Side-chain changes in a minibinder against the NHR domain of NEURL1

The target was the NHR domain of the mouse E3 ubiquitin-protein ligase NEURL1. Its binding site comprised several strands, their adjoining loops and a short helix, and its partner was a 69-residue minibinder.

Target sequence: GDLRFHALRAGAHVRILDEQTVARLEHGRDERALVFTSRPVRVAETIFIKVTRSGGGRAGALSFGVTTCDPGTLRPADLPFSPEALVDRKEFWAVCRVPGPLHSGDILGLVVNADGELHLSHNGAAAGMQLCVDASQPLWMLFSLHGAITQVRILG

Starting binder sequence: MFRYTIEEIKRRWEEIEEILKEELPEVVRRLLKKFDWLESKGVEIYIRPDGKAITIEVDENGIITITVR

Folding the sequences together gives this model.
């Protein structure tokens, strides 16, 4: 696939690497770690994300979601600091955490269906609907890395 | 702010939805009636439909807190 991370609109503590396929959280940080897809996702397009670094023995946290906000319209200073800051935004944003523990090597599948449901799979196993969204508008997917989850890769 | 247990939502969904429909948009109510989803959550969820900010937290004891800002 042609989906990548958005290179120019990523949180200050995240580096976009490897031809925009990798998002790496700066060591010791768990804020300003928001990244977006390079374009809106398509309905029924499954996005695969691999966890490629997990540090420590703590349960890591990866947040994911969607927005109608084109990240290219944001100034770098206007990127939401964390998911909690989304309450102050005017655009549609919907964000949640991946349920359960995540380990290096785990593969997540994410898809928005025609009924406006964002579904998750974890290592091929269905985890069900995670969010309800308005799929009648262009939606960018977003991710926020926290704690022990320090690197993810979009798979083609 | 609304607080329910997961068991209350399962048992009384029609009554609870009637209360919530004046406060919460449909996309949020659809999420809440997915009971197996509710049992799997333990983190805050942030949704901003139609200019409202709505957070949903499901704690380890199965207590659901819904905040509308």
């Amino acid at each position: 696939g042609d989906l990548r991370f958005h290179a120019l609109r990523a949180g200050a503590h995240v580096r976009i690497l490897d031809e925009q396929t990798v998002a790496r959280l700066e060591h010791g940080r768990d804020e300003r770690a928001l990244v977006f897809t390079s374009r809106p996702v398509r309905v029924a397009e499954t996005i695969f994300i691999k966890v490629t670094r997990s540090g420590g023995g703590r349960a890591g946290a990866l947040s994911f979601g969607v927005t109608t906000c084109d990240p290219g319209t944001l100034r770098p200073a206007d990127l939401p600091f964390s998911p909690e800051a989304l309450v102050d935004r005017k655009e549609f944003w919907a964000v949640c955490r991946v349920p359960g523990p995540l380990h290096s090597g785990d593969i997540l599948g994410l898809v928005v269906n025609a009924d406006g449901e964002l579904h998750l799979s974890h290592n091929g196993a269905a985890a069900g609907m995670q969010l309800c969204v308005d799929a009648s508008q262009p939606l960018w997917m977003l991710f926020s890395l926290h704690g022990a989850i320090t690197q993810v890769r979009i798979l083609g | 702010m609304f607080r329910y247990t997961i068991e209350e939502i399962k048992r009384r969904w029609e009554e609870i939805e009637e209360i919530l429909k004046e406060e919460l948009p449909e996309v949020v109510r659809r999420l809440l009636k997915k009971f197996d989803w509710l049992e799997s959550k333990g983190v805050e969820i942030y949704i901003r439909p139609d200019g409202k900010a709505i957070t949903i937290e499901v704690d380890e004891n199965g207590i659901i807190t819904i905040t509308v800002r």

Initially, the binder's second strand paired with a target strand, Tyr46 and Arg48 forming backbone hydrogen bonds with target Val95 and Trp93, respectively. From the binder's second helix, Val27, Arg30, Leu31 and Lys34 covered a hydrophobic patch formed by target Met129, Leu131 and Cys132. All structures and binding effects were computed, not measured, and may be mistaken.

Each variant was made from the best design at that point, the parent sequence, and its mutations were carried forward only if it scored higher.

1. F35Q was predicted to diminish binding. Neither phenylalanine nor glutamine made a lasting target contact from this binder loop position, so direct contacts did not explain the result. Elsewhere, binder Lys41 lost its hydrogen bond to target Gln130, and binder Val43 and Tyr46 left target Arg97 and Pro83, although binder Ile45 reached target Leu131.

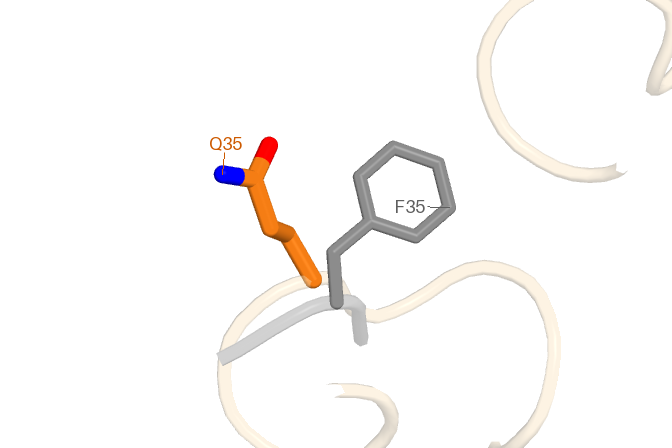
F35Q is shown with no target residue close enough to draw; in close-ups the old side chain is gray, the new one orange and target residues blue. Here and below, any dashes link polar atoms that lie close in one sampled model; some don't hold up in repeat predictions, and the text doesn't count them.

2. With K41Y, V43Q and R48I, predicted binding was essentially unchanged. In the binder loop, Tyr41 lacked lysine's hydrogen bond to target Gln130, while Gln43 bonded to the backbone of target Arg97. On the strand, Ile48 kept the backbone pairing and exchanged contacts with target Arg89 for nonpolar packing against Pro83, Leu86 and Trp93. Gains and losses may have cancelled.

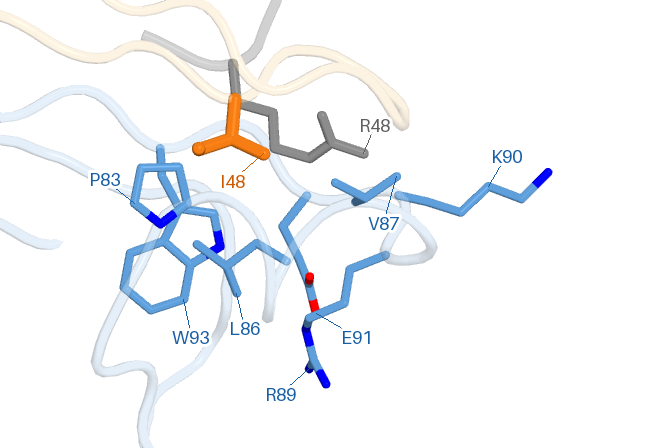
R48I is shown with target residues including Pro83, Leu86, Arg89 and Trp93.

3. The variant carrying F35Q, P49A and V58A was predicted to bind much more tightly and became the parent sequence. Binder Ala49 lay against target Phe92 as proline had, and positions 35 and 58 still lacked stable contacts. Since F35Q alone had been unfavorable, the gain probably required one or both alanines. Replacing proline restores a backbone NH and may have relaxed the strand, where neighboring Arg48 gained packing against target Trp93, but neither alanine was tested alone.

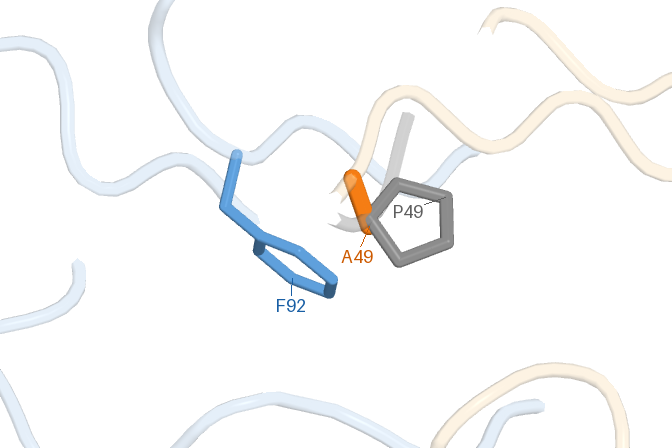
P49A is shown beside target Phe92.

4. E44P with A53V scored about level with the parent sequence. Binder Pro44, like the glutamate before it, only grazed target Val95, Cys96 and Arg97. In the binder's third strand, Val53 met target Val87 just as alanine had, so the extra hydrophobic bulk found no new partner.

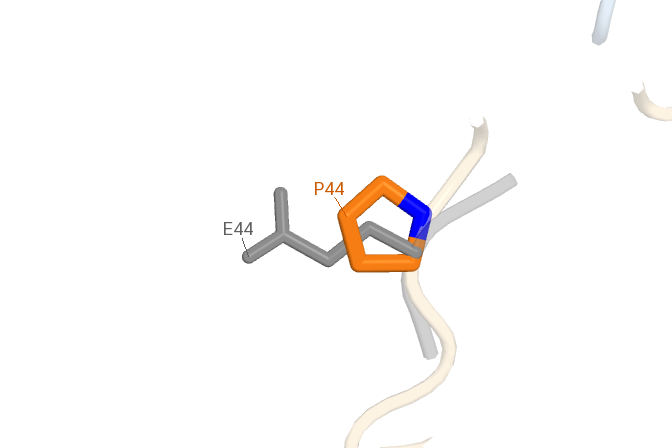
E44P is shown with no target residue near enough to draw.

5. The predicted effect of A53P was strongly negative. Binder Ala53 had rested against target Val87, but the mutant could not be placed reliably on the target. Proline restricts the backbone and removes a hydrogen-bond donor, so it may have distorted the third strand.

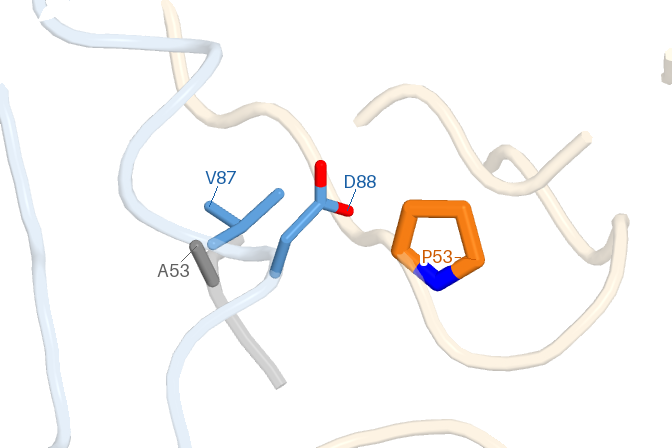
A53P is shown with target Val87 and Asp88, the old binder superimposed on the new pose.

6. R30I, I45V and Y46L together scored far below the parent sequence. The original side chains had contacted target Cys132, Leu131 and Glu84, respectively, so both the binder's helix and its pairing strand were affected. No dependable binding arrangement emerged, and the loss could not be assigned to one mutation.

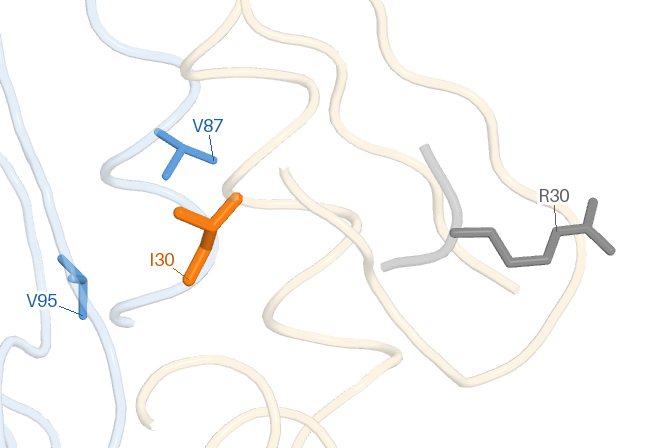
R30I is shown with target Val87 and Val95, the old binder superimposed on the new pose.

7. W37Y, Y46N and R48Q left predicted binding about the same. Binder Tyr37 packed against target Met129 and Gln130, which tryptophan had only brushed, and bonded to the Gln130 backbone. Binder Asn46 and Gln48 preserved the strand pairing, and Gln48 retained the hydrogen bond to the backbone of target Arg89. A neutral amide could apparently fill that role of arginine.

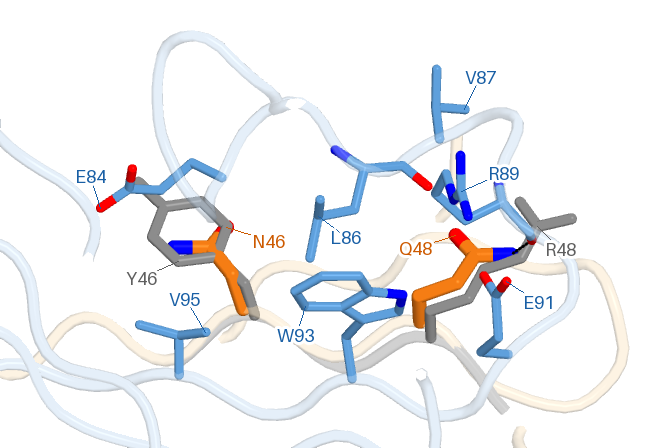
R48Q and Y46N are shown with target residues including Glu84, Arg89, Trp93 and Val95.

8. S40G had no appreciable predicted effect. Neither residue engaged the target consistently from this binder loop, so removing the hydroxyl cost no interface bond. A new contact between binder Val27 and target Val133 brought no evident benefit.

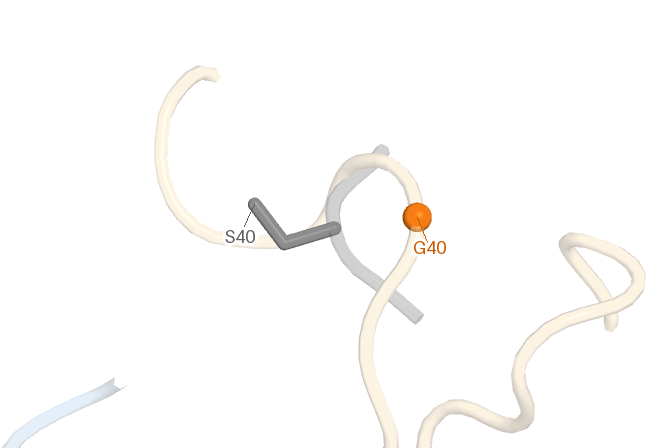
S40G is shown without target residues, none being close enough.

9. E44P alone was predicted to boost binding and was carried forward. Just before the pairing strand, binder Pro44 packed against target Arg97, which glutamate had scarcely reached. Proline may have stiffened the entry to the strand or removed unfavorable charge near target Glu84. Comparison with variant 4 suggested that A53V had offset this benefit.

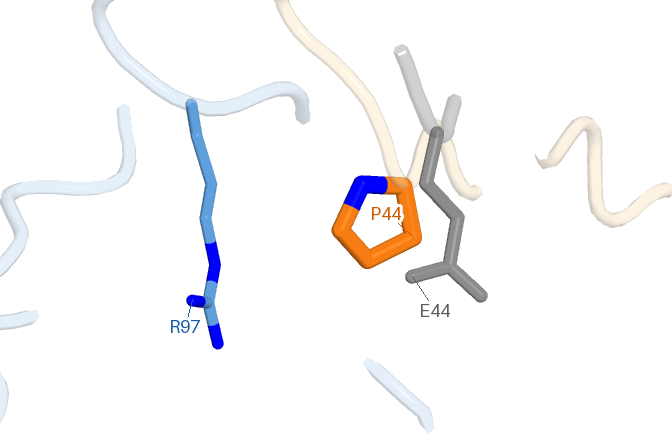
E44P is shown beside target Arg97.

10. With V27Q, Y46L and A53W, the binder was predicted to bind more weakly. Its Gln27 added target Phe92 and Val133 to the existing Cys132 contact, but placed a polar amide on a nonpolar surface. Binder Leu46 met target Phe81 instead of Pro83 and Glu84, while binder Trp53 shifted from target Val87 to Pro83 and Leu86. Any of these changes could have been responsible.

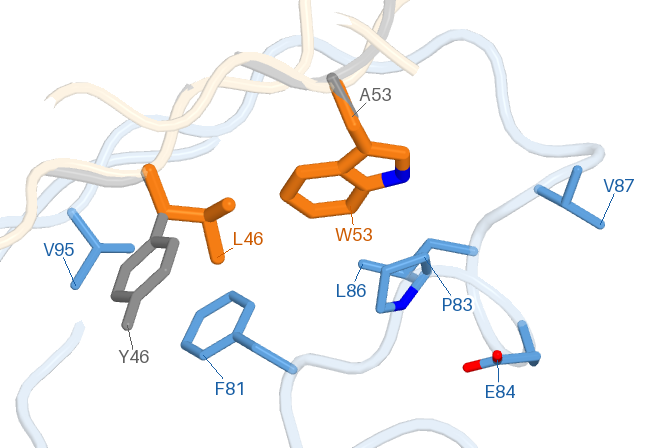
Y46L and A53W are shown with target residues including Phe81, Pro83, Glu84, Leu86 and Val87.

11. I45K, I47F and R48N, all in the pairing strand, left predicted binding largely unchanged. Lys45 added hydrogen bonds to target Gln130, Phe47 extended beyond target Ala94 to Phe92 and Leu131, and Asn48 bonded to the backbone of target Leu86 and Arg89. However, binder Leu31 lost contact with target Leu131, suggesting that the strand had partly taken over surface already covered by the helix.

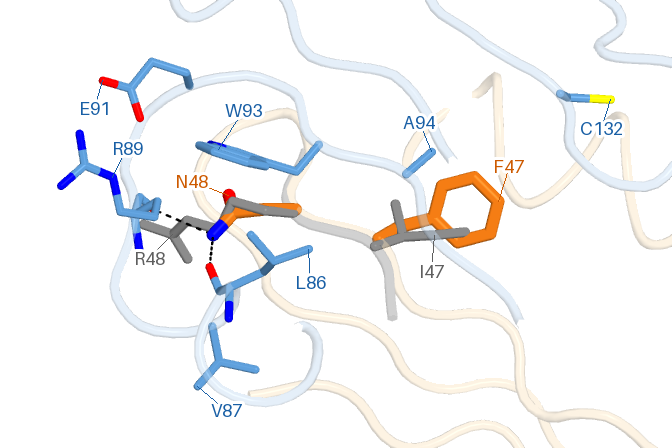
R48N and I47F are shown with target residues including Leu86, Arg89, Trp93 and Ala94.

12. L38E with S40G scored above the parent sequence and replaced it. Binder position 38 had no persistent contact before or after, and Gly40 only skimmed target Pro99. Nearby, binder Gln35 now packed against target Met129 and bonded to the backbone of Gln130, suggesting a rearranged loop. S40G had been neutral in an earlier parent sequence, so L38E or the combination may have mattered.

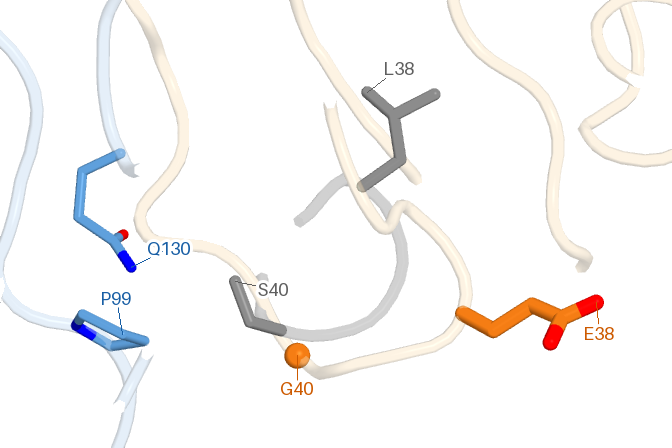
S40G and L38E are shown with target Pro99 and Gln130.

13. Predicted binding was about the same after R30M. On the binder helix, arginine had bonded to the backbone of target Gly116 and lain against Cys132, whereas methionine made only glancing contact with Cys132. Those interactions may have contributed little, or new packing between binder Lys34 and target Glu117 may have compensated.

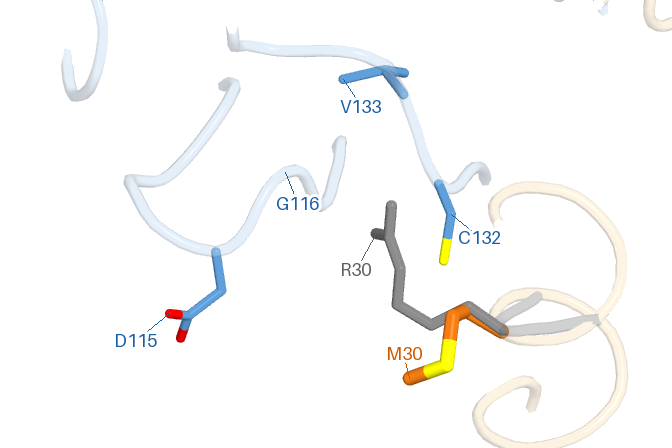
R30M is shown with target Asp115, Gly116, Cys132 and Val133.

14. V27N with A53V reduced predicted binding. Binder Asn27 gained a hydrogen bond to the backbone of target Cys132 but lost valine's packing against Phe92 and Val133, while binder Val53 remained on target Val87. As in variant 10, a polar residue may have suited the hydrophobic patch poorly, although both variants also enlarged binder residue 53.

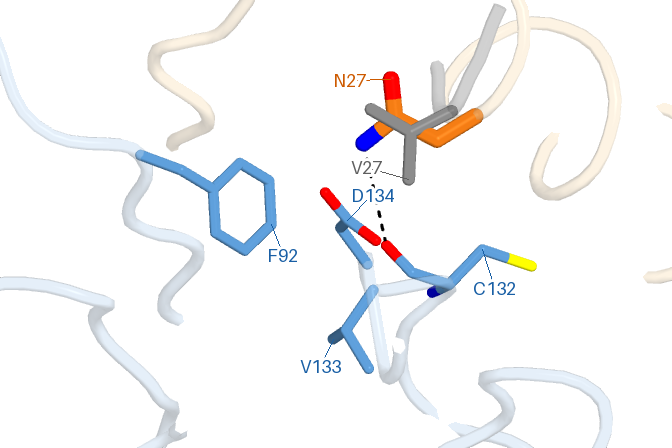
V27N is shown with target Phe92, Cys132, Val133 and Asp134.

15. The predicted effect of K41L, P44E and R48F was negative. Binder positions 41 and 44 had little target contact before or after. Binder Phe48 kept the strand pairing and packed against target Leu86, Arg89 and Trp93, but its ring could not reproduce arginine's hydrogen bonds to the Val87 and Arg89 backbones. Reversing the favorable E44P may also have contributed, as binder Gly42 lost its backbone bond with target Arg97.

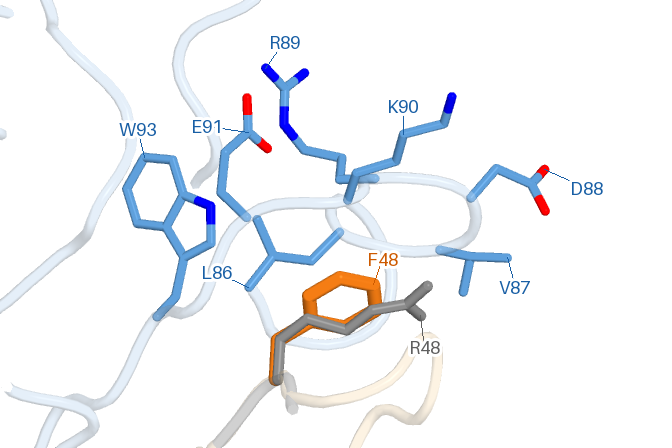
R48F is shown with target residues including Leu86, Val87, Arg89 and Trp93.

16. P44E with Y46H scored close to the parent sequence. Binder Glu44 formed a salt bridge with target Arg97 but also approached the like-charged Glu84, so attraction and repulsion may have competed. Binder His46 lost tyrosine's hydrogen bond to target Glu84, yet packed against Pro83 and Glu84 and stayed paired with Val95.

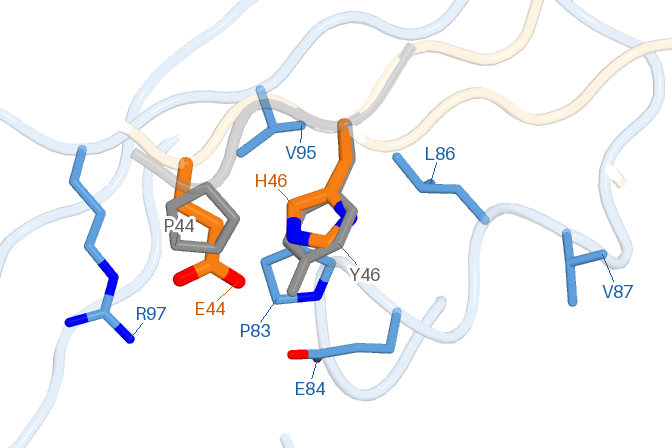
Y46H and P44E are shown with target residues including Pro83, Glu84, Val95 and Arg97.

17. K41W with R48K made little difference to predicted binding. Binder Trp41 lay along target Ala127 to Gln130, where lysine had made only marginal contact, but binder Gln35 lost its hold on target Met129 and Gln130, possibly cancelling the gain. Binder Lys48 preserved the positive charge and the hydrogen bonds to the backbone of target Val87 and Arg89, also bonding to that of Leu86.

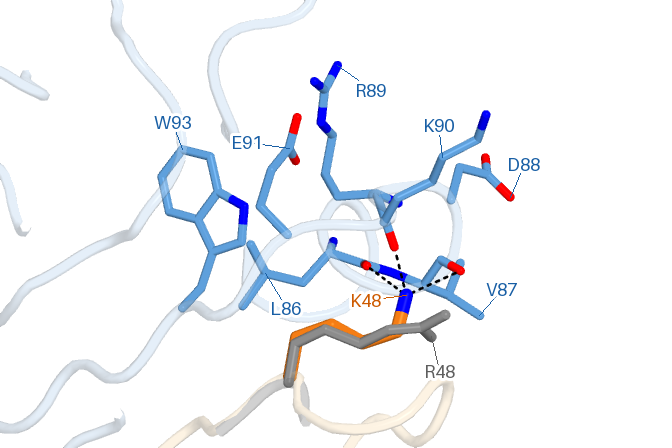
R48K is shown with target residues including Leu86, Val87, Arg89 and Trp93.

The best design overall was variant 12, which carried F35Q, L38E, S40G, E44P, P49A and V58A. It was predicted to bind much more tightly than the starting design, and its interface was modelled with confidence.

Final binder sequence: MFRYTIEEIKRRWEEIEEILKEELPEVVRRLLKKQDWEEGKGVPIYIRADGKAITIEADENGIITITVR

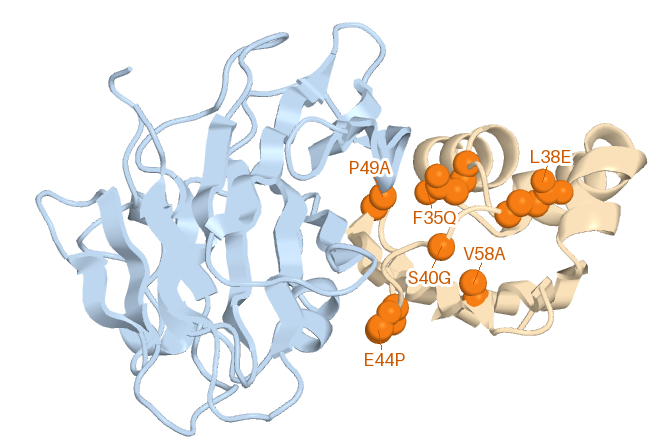
The final complex is shown with the target pale blue, the binder pale orange and side chains differing from the start as orange spheres.

Taken together, the predictions favored a binder that paired its backbone at positions 46 and 48 with target Val95 and Trp93, with Ile47 and a small Ala49 resting on target Ala94 and Phe92. At binder position 48, arginine, lysine, glutamine and asparagine all donated hydrogen bonds to the target backbone around Arg89, although isoleucine was also tolerated in combination. At position 46, tyrosine, histidine and asparagine all maintained contact with target Glu84. On the binder helix, nonpolar Val27 and Leu31 appeared to suit target Phe92 and Leu131 to Val133, whereas Arg30 could give way to methionine. In the connecting loop, the predictions favored Pro44 and the pair Glu38 and Gly40, probably in part through backbone shape.

The clearest change to avoid was proline at binder position 53, where alanine against target Val87 was never bettered. Polar amides at 27, leucine at 46, phenylalanine at 48 and larger residues at 53 were also suspect, though tested only alongside other mutations. Adding bulky side chains for extra contact did not improve predicted binding; the gains came with changes that appeared to help the existing strand and loop fit the target.